# Design review: a minibinder for the isopropylmalate dehydratase small subunit

The target was the small subunit of bacterial 3-isopropylmalate dehydratase, an enzyme of leucine biosynthesis.

Target sequence: MTNPIITGIVATFDRDNIDTDQIIPTEYLKSIKKFGFGDFLFDGWRYLDEGRLDMVSDERSKNHEFILNKEPYTNSEILLTRDNFGCGSSREHAVWALRDFGFKAVIASSFGDIFYNNCFKNSVLPIILTKDEINHLFEICSSSPTNFEIDLMKKNIMFDDESSYSFDVKESLLDRIVNNLDDVDITLKHKNHIEAFEQTRRTQRPWLFDYSN

Starting minibinder, 64 residues: PEFFYYGNTIIVRFPPSVDADEFYRLFRELKREVKEYYRPLGYIVLYKWRYLDGRYYIIFFLVN

In silico complex, binder last:
Amino acid sequence: MTNPIITGIVATFDRDNIDTDQIIPTEYLKSIKKFGFGDFLFDGWRYLDEGRLDMVSDERSKNHEFILNKEPYTNSEILLTRDNFGCGSSREHAVWALRDFGFKAVIASSFGDIFYNNCFKNSVLPIILTKDEINHLFEICSSSPTNFEIDLMKKNIMFDDESSYSFDVKESLLDRIVNNLDDVDITLKHKNHIEAFEQTRRTQRPWLFDYSN
Amino acid sequence: PEFFYYGNTIIVRFPPSVDADEFYRLFRELKREVKEYYRPLGYIVLYKWRYLDGRYYIIFFLVN
């Protein structure tokens, strides 16, 4: 099954040099499983309390100033940032935390070298754009919550209805992303949300008939 | 497709017979329709899609 388009809400991290300790603290590297790290993503910025391996996000004291704790960014799937994302110690757990939270792509002007390669191993697309392009995307995102669409076949980022930036990536690395972005049977969180919404089910386009509600 | 409404969220569930090529075509059309209806009403239209249990889904978030 081909999955050529990544679509998601963009979370902006307007900083250089976000390192792997900031992405996931070393205390969480003791886990032997390769999933469930999403609750520890950006732990030091995301929570007010000190966490433990046996805690989940719902048990934590959330920092409501942090973007990922604010609606609609709790549903973010694309991370926009500046220079040198994923610098510091080499740890694949940082990519696991991003993926498990829901991130499918990271857009930056540069990445830590090992982090860049770890992204492809773990179905997270690292996109390099110029600093001027990054500045422009931050301006677009600063005015309101924004979707980007990333076309993996055309290798471009569509950030409004008619505007895009192209990106370069090795085709062999990109094939790993395309083949692994099919979310068949993997997200209990999303399944539960869909089941809860069936209570108000309709079969017609709502915007044509339910204008005032 | 089926439409589910909950607050400012619209979930679109496609039948299992809709494959990837047909899904992307319908997704493009529905994005346009939802944007054209809700943007004049003052909403920001955000969206994502999922493939779950043999079906495609679109989730629209309407932010005002």

The site on the target ran from strands carrying Thr7, Ile9 and Asn147, past a polar patch at Asn75, Glu77 and Lys104, to the helix around Phe197 and the C-terminal tail. All binding changes described here are a structure prediction model's assessment of each interface, so structures and outcomes alike were computed rather than measured. Each design was made from, and compared with, the best binder so far, called the baseline.

## The target's N-terminal strand and polar patch

The first design made Trp49→Thr in binder strand 3, where tryptophan had rested on target Asn3 and hydrogen-bonded to the Ile5 backbone. The mutation was predicted to be beneficial and was kept. Threonine only grazed target Ile5 and Thr7, so the contacts did not explain the gain, though its β-branched side chain may have suited the strand.

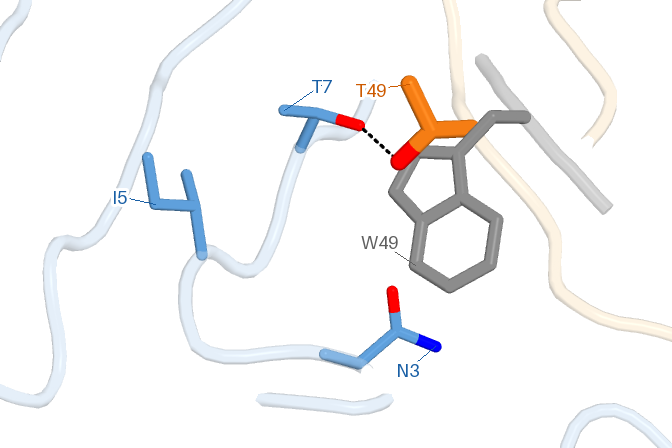
Trp49→Thr, with the old side chain in gray, the new one in orange, and target Asn3, Ile5 and Thr7 in blue. Throughout, dashed lines are the polar contacts of just the one model drawn; the text goes by what most predictions agree on, which may be fewer bonds.

Next came Glu29→Phe + Arg50→Tyr + Phe61→Asn. The glutamate had no stable partner, the arginine formed a salt bridge with target Glu77 near Lys104, and the phenylalanine, in strand 4, covered target Ile9 and Asn75. The modelled interaction got weaker, and the baseline stood. Binder Phe29 reached target Tyr211, and binder Tyr50 met target Asp183 and Ile186, but the asparagine made no lasting contact. Uncovering the hydrophobic Ile9 of the target was one plausible cost.

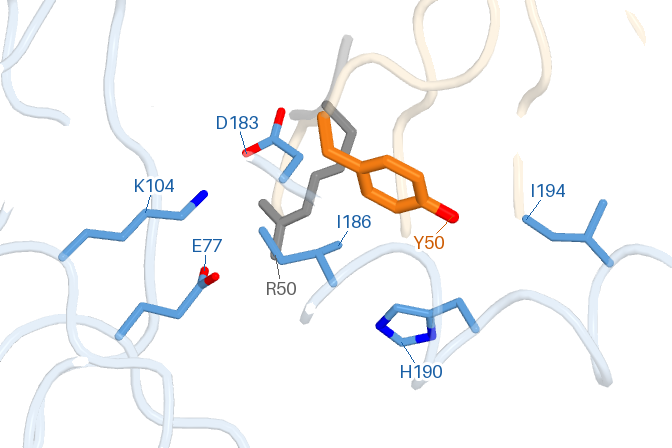
Arg50→Tyr beside target Glu77, Lys104, Asp183 and Ile186.

## Binder strand 1 and the target's C-terminal region

Phe3→Gly + Phe4→Val + Ile44→Thr removed neighbouring rings from strand 1. The first had lain against target Arg205 and Trp207, its backbone bonded to that of Arg202, and the second against target Phe197 and Arg201. The isoleucine had skimmed target Ser144 and Pro145. The set was predicted to be neutral and was not kept. Valine still rested on target Phe197, glycine hardly reached it, and threonine behaved like the isoleucine, suggesting that neither ring was essential.

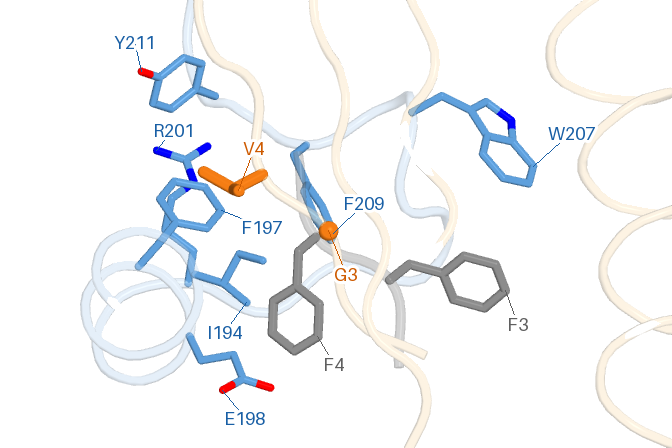
Phe3→Gly and Phe4→Val with target Phe197, Arg201 and Trp207.

Phe3→Gln + Ile10→Met + Lys48→Asn replaced the first of those rings again, along with a strand 2 isoleucine on target Trp207 and a strand 3 lysine against target Glu77. The modelled interaction got much stronger, and this became the baseline. Binder Asn48 hydrogen-bonded to target Glu77 and the backbones of Ile9 and Asn75. The methionine settled on target Phe209, while the glutamine made only glancing contacts. A short amide that both donates and accepts hydrogen bonds probably suited the polar patch, although no mutation was tested alone.

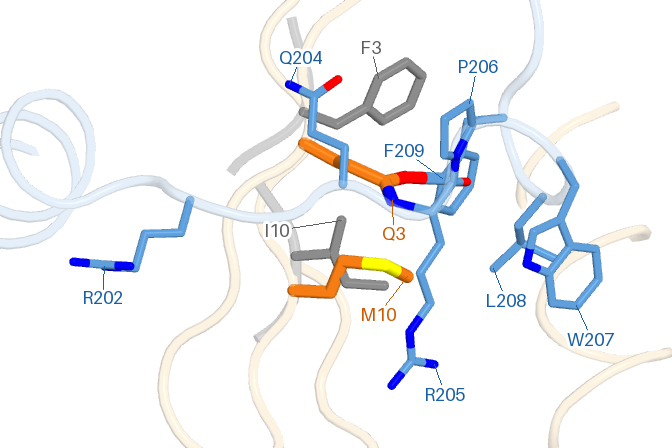
Phe3→Gln and Ile10→Met along the target tail, including Arg205, Trp207 and Phe209.

In Glu2→Phe + Phe4→Arg, the outgoing glutamate had brushed target Arg201, and the outgoing ring had contacted target Phe197, Glu198 and Arg201. The pair was predicted to be tolerated, leaving the baseline unchanged. Binder Phe2 met target Glu198, and the arginine stayed against target Phe197 and Arg201, its long side chain perhaps standing in for the ring.

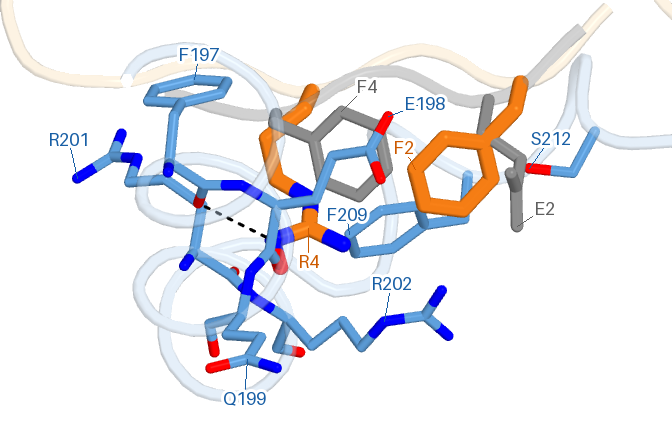
Glu2→Phe and Phe4→Arg near target Phe197, Glu198 and Arg201.

## The binder's central strands and helix

Tyr5→Phe + Asn48→Arg + Phe61→Tyr altered a light contact with target Phe197 and Arg205, the asparagine's hydrogen-bond network, and the ring over target Ile9 and Asn75. This was predicted to be severely damaging and was dropped. Binder Phe5 lay on target Arg205 and Leu208. The arginine paired with target Glu77 and bonded to His190 but lacked the backbone hydrogen bonds, while binder Tyr61 scarcely reached target Ile9. Binder Thr49 also lost its backbone bond to target Lys104. The larger side chains at 48 and 61 may have prevented close seating of the sheet.

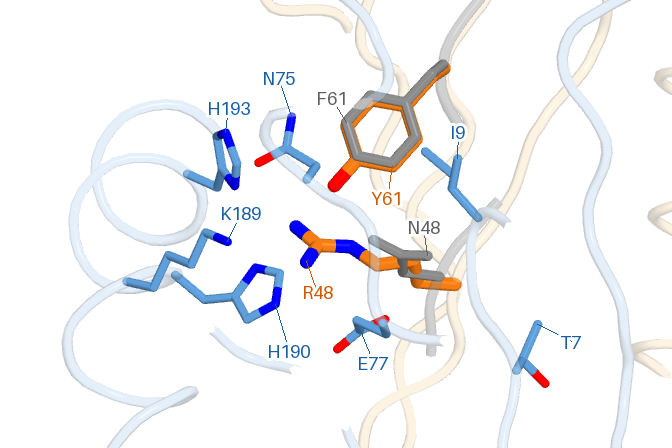
Asn48→Arg and Phe61→Tyr with target Ile9, Asn75, Glu77 and His190.

Leu30→Tyr + Leu52→Ile changed a helix residue that grazed target Phe209 and a strand 3 residue lying on target Thr187 and Lys191. The predicted effect was neutral, and neither was retained. Tyrosine gained target Trp207, but isoleucine made little contact, and binder Asp53 lost its salt bridge to target Lys191. Gains and losses may have cancelled.

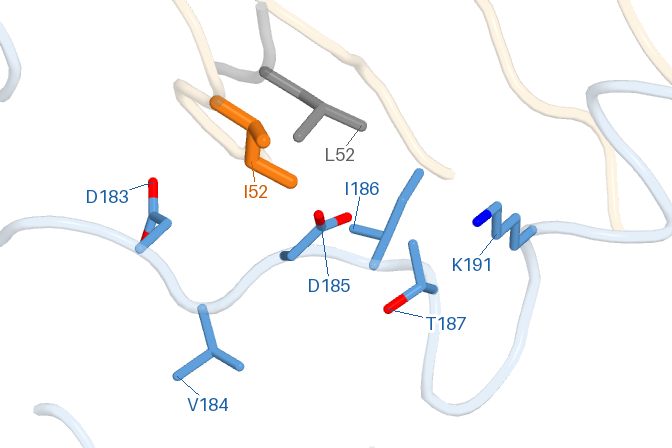
Leu52→Ile among target Asp183, Thr187 and Lys191.

Glu33→Pro + Arg50→Glu + Tyr56→Arg followed. The helix glutamate had no regular partner, the arginine bridged to target Glu77 and bonded to His190, and the tyrosine held target Thr2 by packing and a hydrogen bond to its backbone. The design was predicted to be tolerated but was not adopted. Proline skimmed target Leu208, and binder Glu50 touched target Ile186 while sitting near the like-charged Glu77. A new salt bridge from binder Arg56 to target Asp182 may have offset that repulsion.

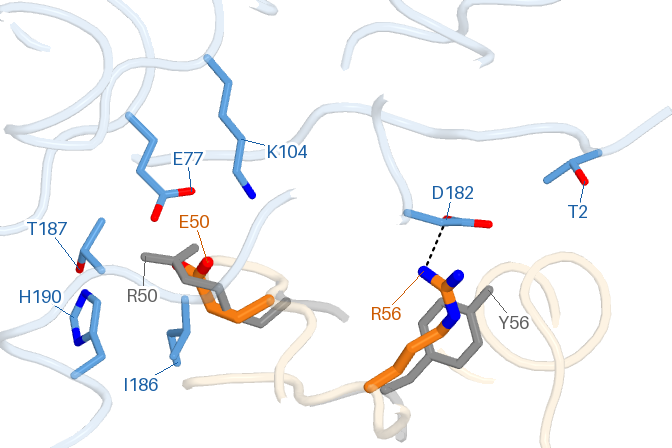
Arg50→Glu and Tyr56→Arg with target Thr2, Glu77, Asp182 and Ile186.

Lys31→His + Phe61→Leu replaced the helix lysine paired with target Glu149 and the ring on target Ile9 and Asn75. The modelled interaction got far weaker, so the baseline held. The binder could not be placed reliably, leaving no new contacts to interpret. Loss of the salt bridge, the ring or both could have been responsible.

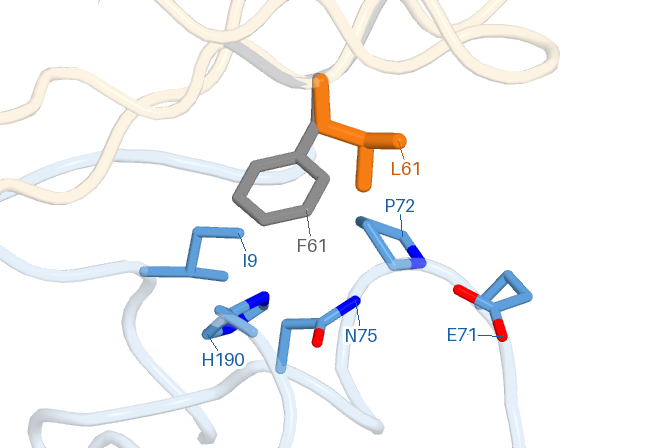
Phe61→Leu, laid onto the baseline's pose, beside target Ile9, Pro72 and Asn75.

## The target's tail and the Glu77 patch

Pro1→Ser changed the binder's first residue, which had no consistent contact. It was predicted to be advantageous and was carried forward. Serine rested against target Tyr211 and hydrogen-bonded to its backbone, while binder Glu33 gained contact with target Phe209. A polar terminus may have helped engage the tail in this particular baseline.

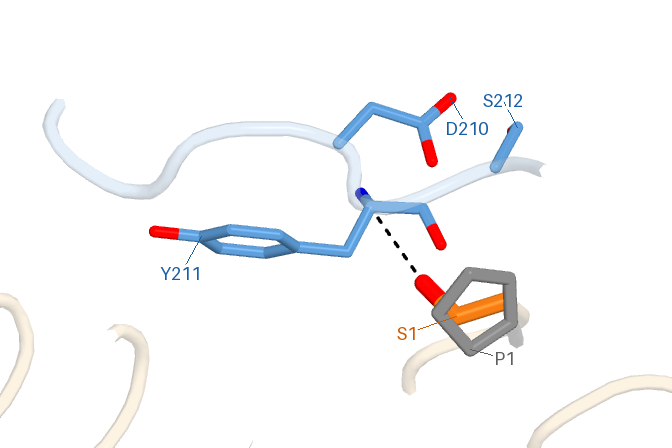
Pro1→Ser next to target Asp210, Tyr211 and Ser212.

Before Leu30→Tyr + Arg50→His, the leucine lay on target Tyr211, and the arginine bridged to target Glu77 near Lys104 while also reaching Asp185, Leu188, Asn192 and Ile194. The modelled interaction got stronger, and both mutations entered the baseline. Tyrosine kept the leucine's contact and added a hydrogen bond to the target Phe209 backbone. Histidine bonded to target Glu77, plausibly satisfying it without putting a full positive charge beside Lys104. Their contributions were not separated, and binder Tyr30 had earlier appeared in a neutral design.

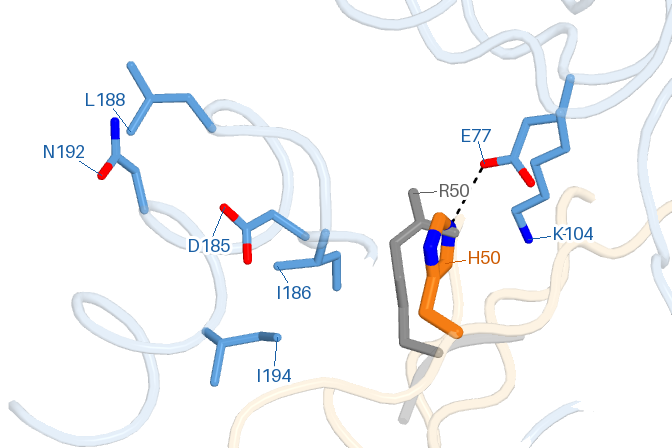
Arg50→His with target Glu77, Lys104, Asp185 and Asn192.

Ser1→Pro restored the original terminus, where serine by now only brushed target Asp210, Tyr211 and Ser212. The reversal was predicted to be neutral, and serine stayed. Proline found no stable partner, so serine's earlier advantage apparently depended on its surroundings.

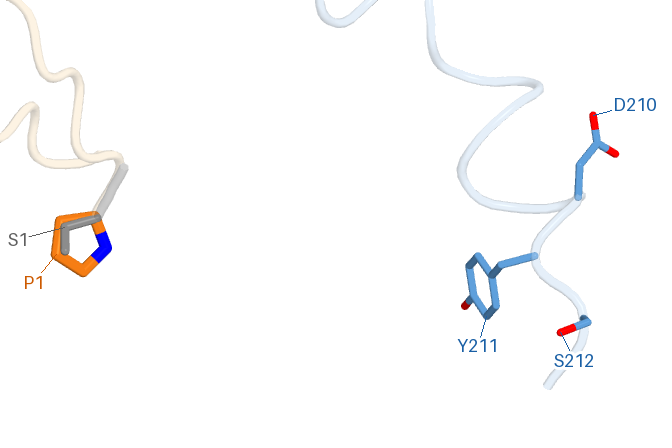
Ser1→Pro beside target Asp210, Tyr211 and Ser212.

Tyr37→Arg exchanged a helix ring that leaned on target Trp207. The modelled interaction stayed about as strong, and the baseline was retained. Arginine made no persistent contact and the binder's pose shifted, suggesting that this aromatic pairing affected placement more than predicted strength.

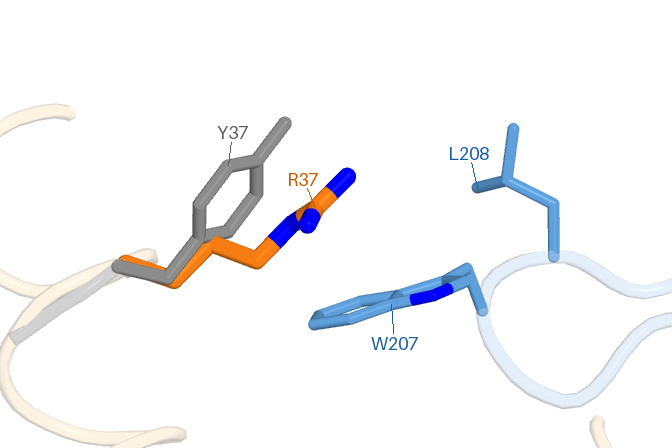
Tyr37→Arg near target Trp207 and Leu208.

Tyr5→Trp + Tyr30→Val + Phe61→His replaced rings that had contacted, respectively, target Arg205; Phe209 and Tyr211; and Ile9, Asn75 and His190. The combination was predicted to be deleterious and was set aside. Tryptophan added a bond to the target Arg205 backbone. Valine kept target Tyr211 but lost the bond to Phe209, and histidine kept target Ile9 and Asn75 but not His190. The missing hydroxyl at 30 or the more polar ring at 61 could account for the decline.

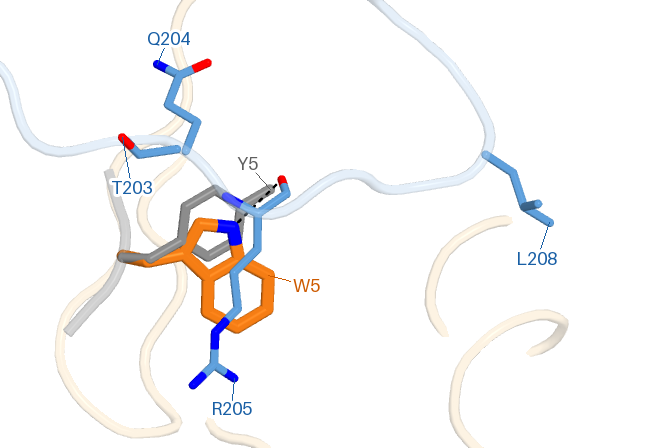
Tyr5→Trp with target Thr203, Gln204, Arg205 and Leu208.

Ser1→Pro + Gln3→Phe + Asn48→Lys altered the lightly engaged terminus, a glutamine now bonded to the target Phe209 backbone, and the asparagine linking target Ile9, Asn75 and Glu77. Predicted to be strongly deleterious, the design was discarded. Proline contributed little contact, whereas phenylalanine lay along target Gln204 through Trp207. Lysine formed a salt bridge with target Glu77 but, like arginine before it, missed the backbone hydrogen bonds. That shared loss made position 48 the likeliest cause.

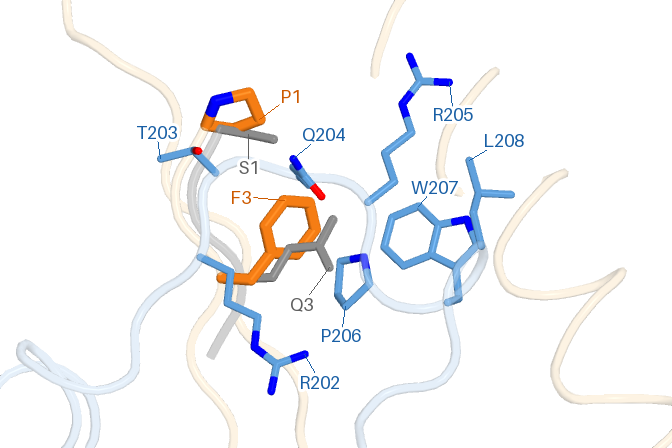
Gln3→Phe and Ser1→Pro along target Arg202 through Leu208.

Ser1→Pro + Val34→Ala + His50→Arg combined the same terminal change with replacement of a helix valine lacking stable contacts and the histidine bonded to target Glu77. The modelled interaction got weaker, and the baseline remained. Neither proline nor alanine engaged the target. Arginine bridged to target Glu77 and bonded to Thr187, but again sat near Lys104. Since the proline alone had been neutral, charge repulsion was a reasonable suspect, though an effect of alanine could not be excluded.

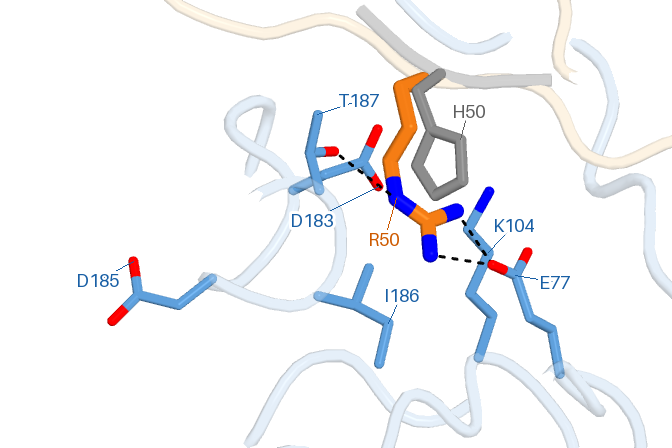
His50→Arg with target Glu77, Lys104 and Thr187.

## The interface as a whole

The best design carried Pro1→Ser + Phe3→Gln + Ile10→Met + Leu30→Tyr + Lys48→Asn + Trp49→Thr + Arg50→His, and its modelled interaction was far stronger than the starting binder's, with a confidently predicted interface.

Final sequence: SEQFYYGNTMIVRFPPSVDADEFYRLFREYKREVKEYYRPLGYIVLYNTHYLDGRYYIIFFLVN

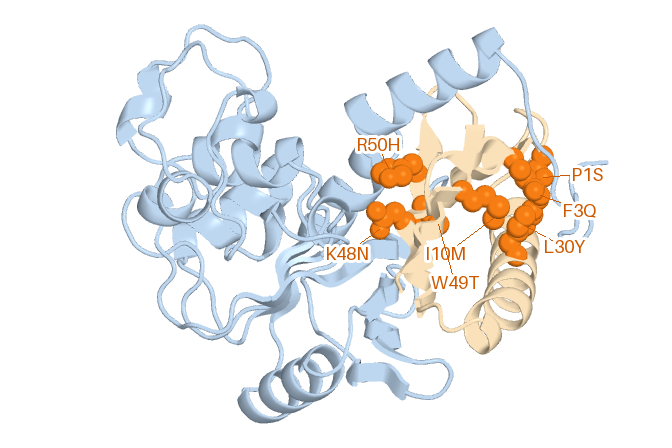
The final complex, with the target pale blue, the binder pale orange and side chains that differ from the start as orange spheres.

The predictions favored an interface centred on binder strand 3. Its Leu46 covered target Ile9 and Pro72, and its Tyr47 bonded to target Asn147 and Glu149, though neither was varied. Beside them, the preferred residues were compact and polar: asparagine at 48 to reach the target backbone, threonine at 49 against target Thr7, and histidine at 50 for target Glu77. The best design also kept phenylalanine at 61 over target Ile9 and lysine at 31 opposite target Glu149, while binder Gln3 and Tyr30 bonded to the tail's backbone. Binder positions 2, 4 and 37 appeared permissive.

The predictions disfavored long cationic side chains at 48 and, less clearly, at 50, even when these formed salt bridges. Every design that replaced binder Phe61 was also predicted to bind more weakly, always alongside other mutations, so that ring is best left in place.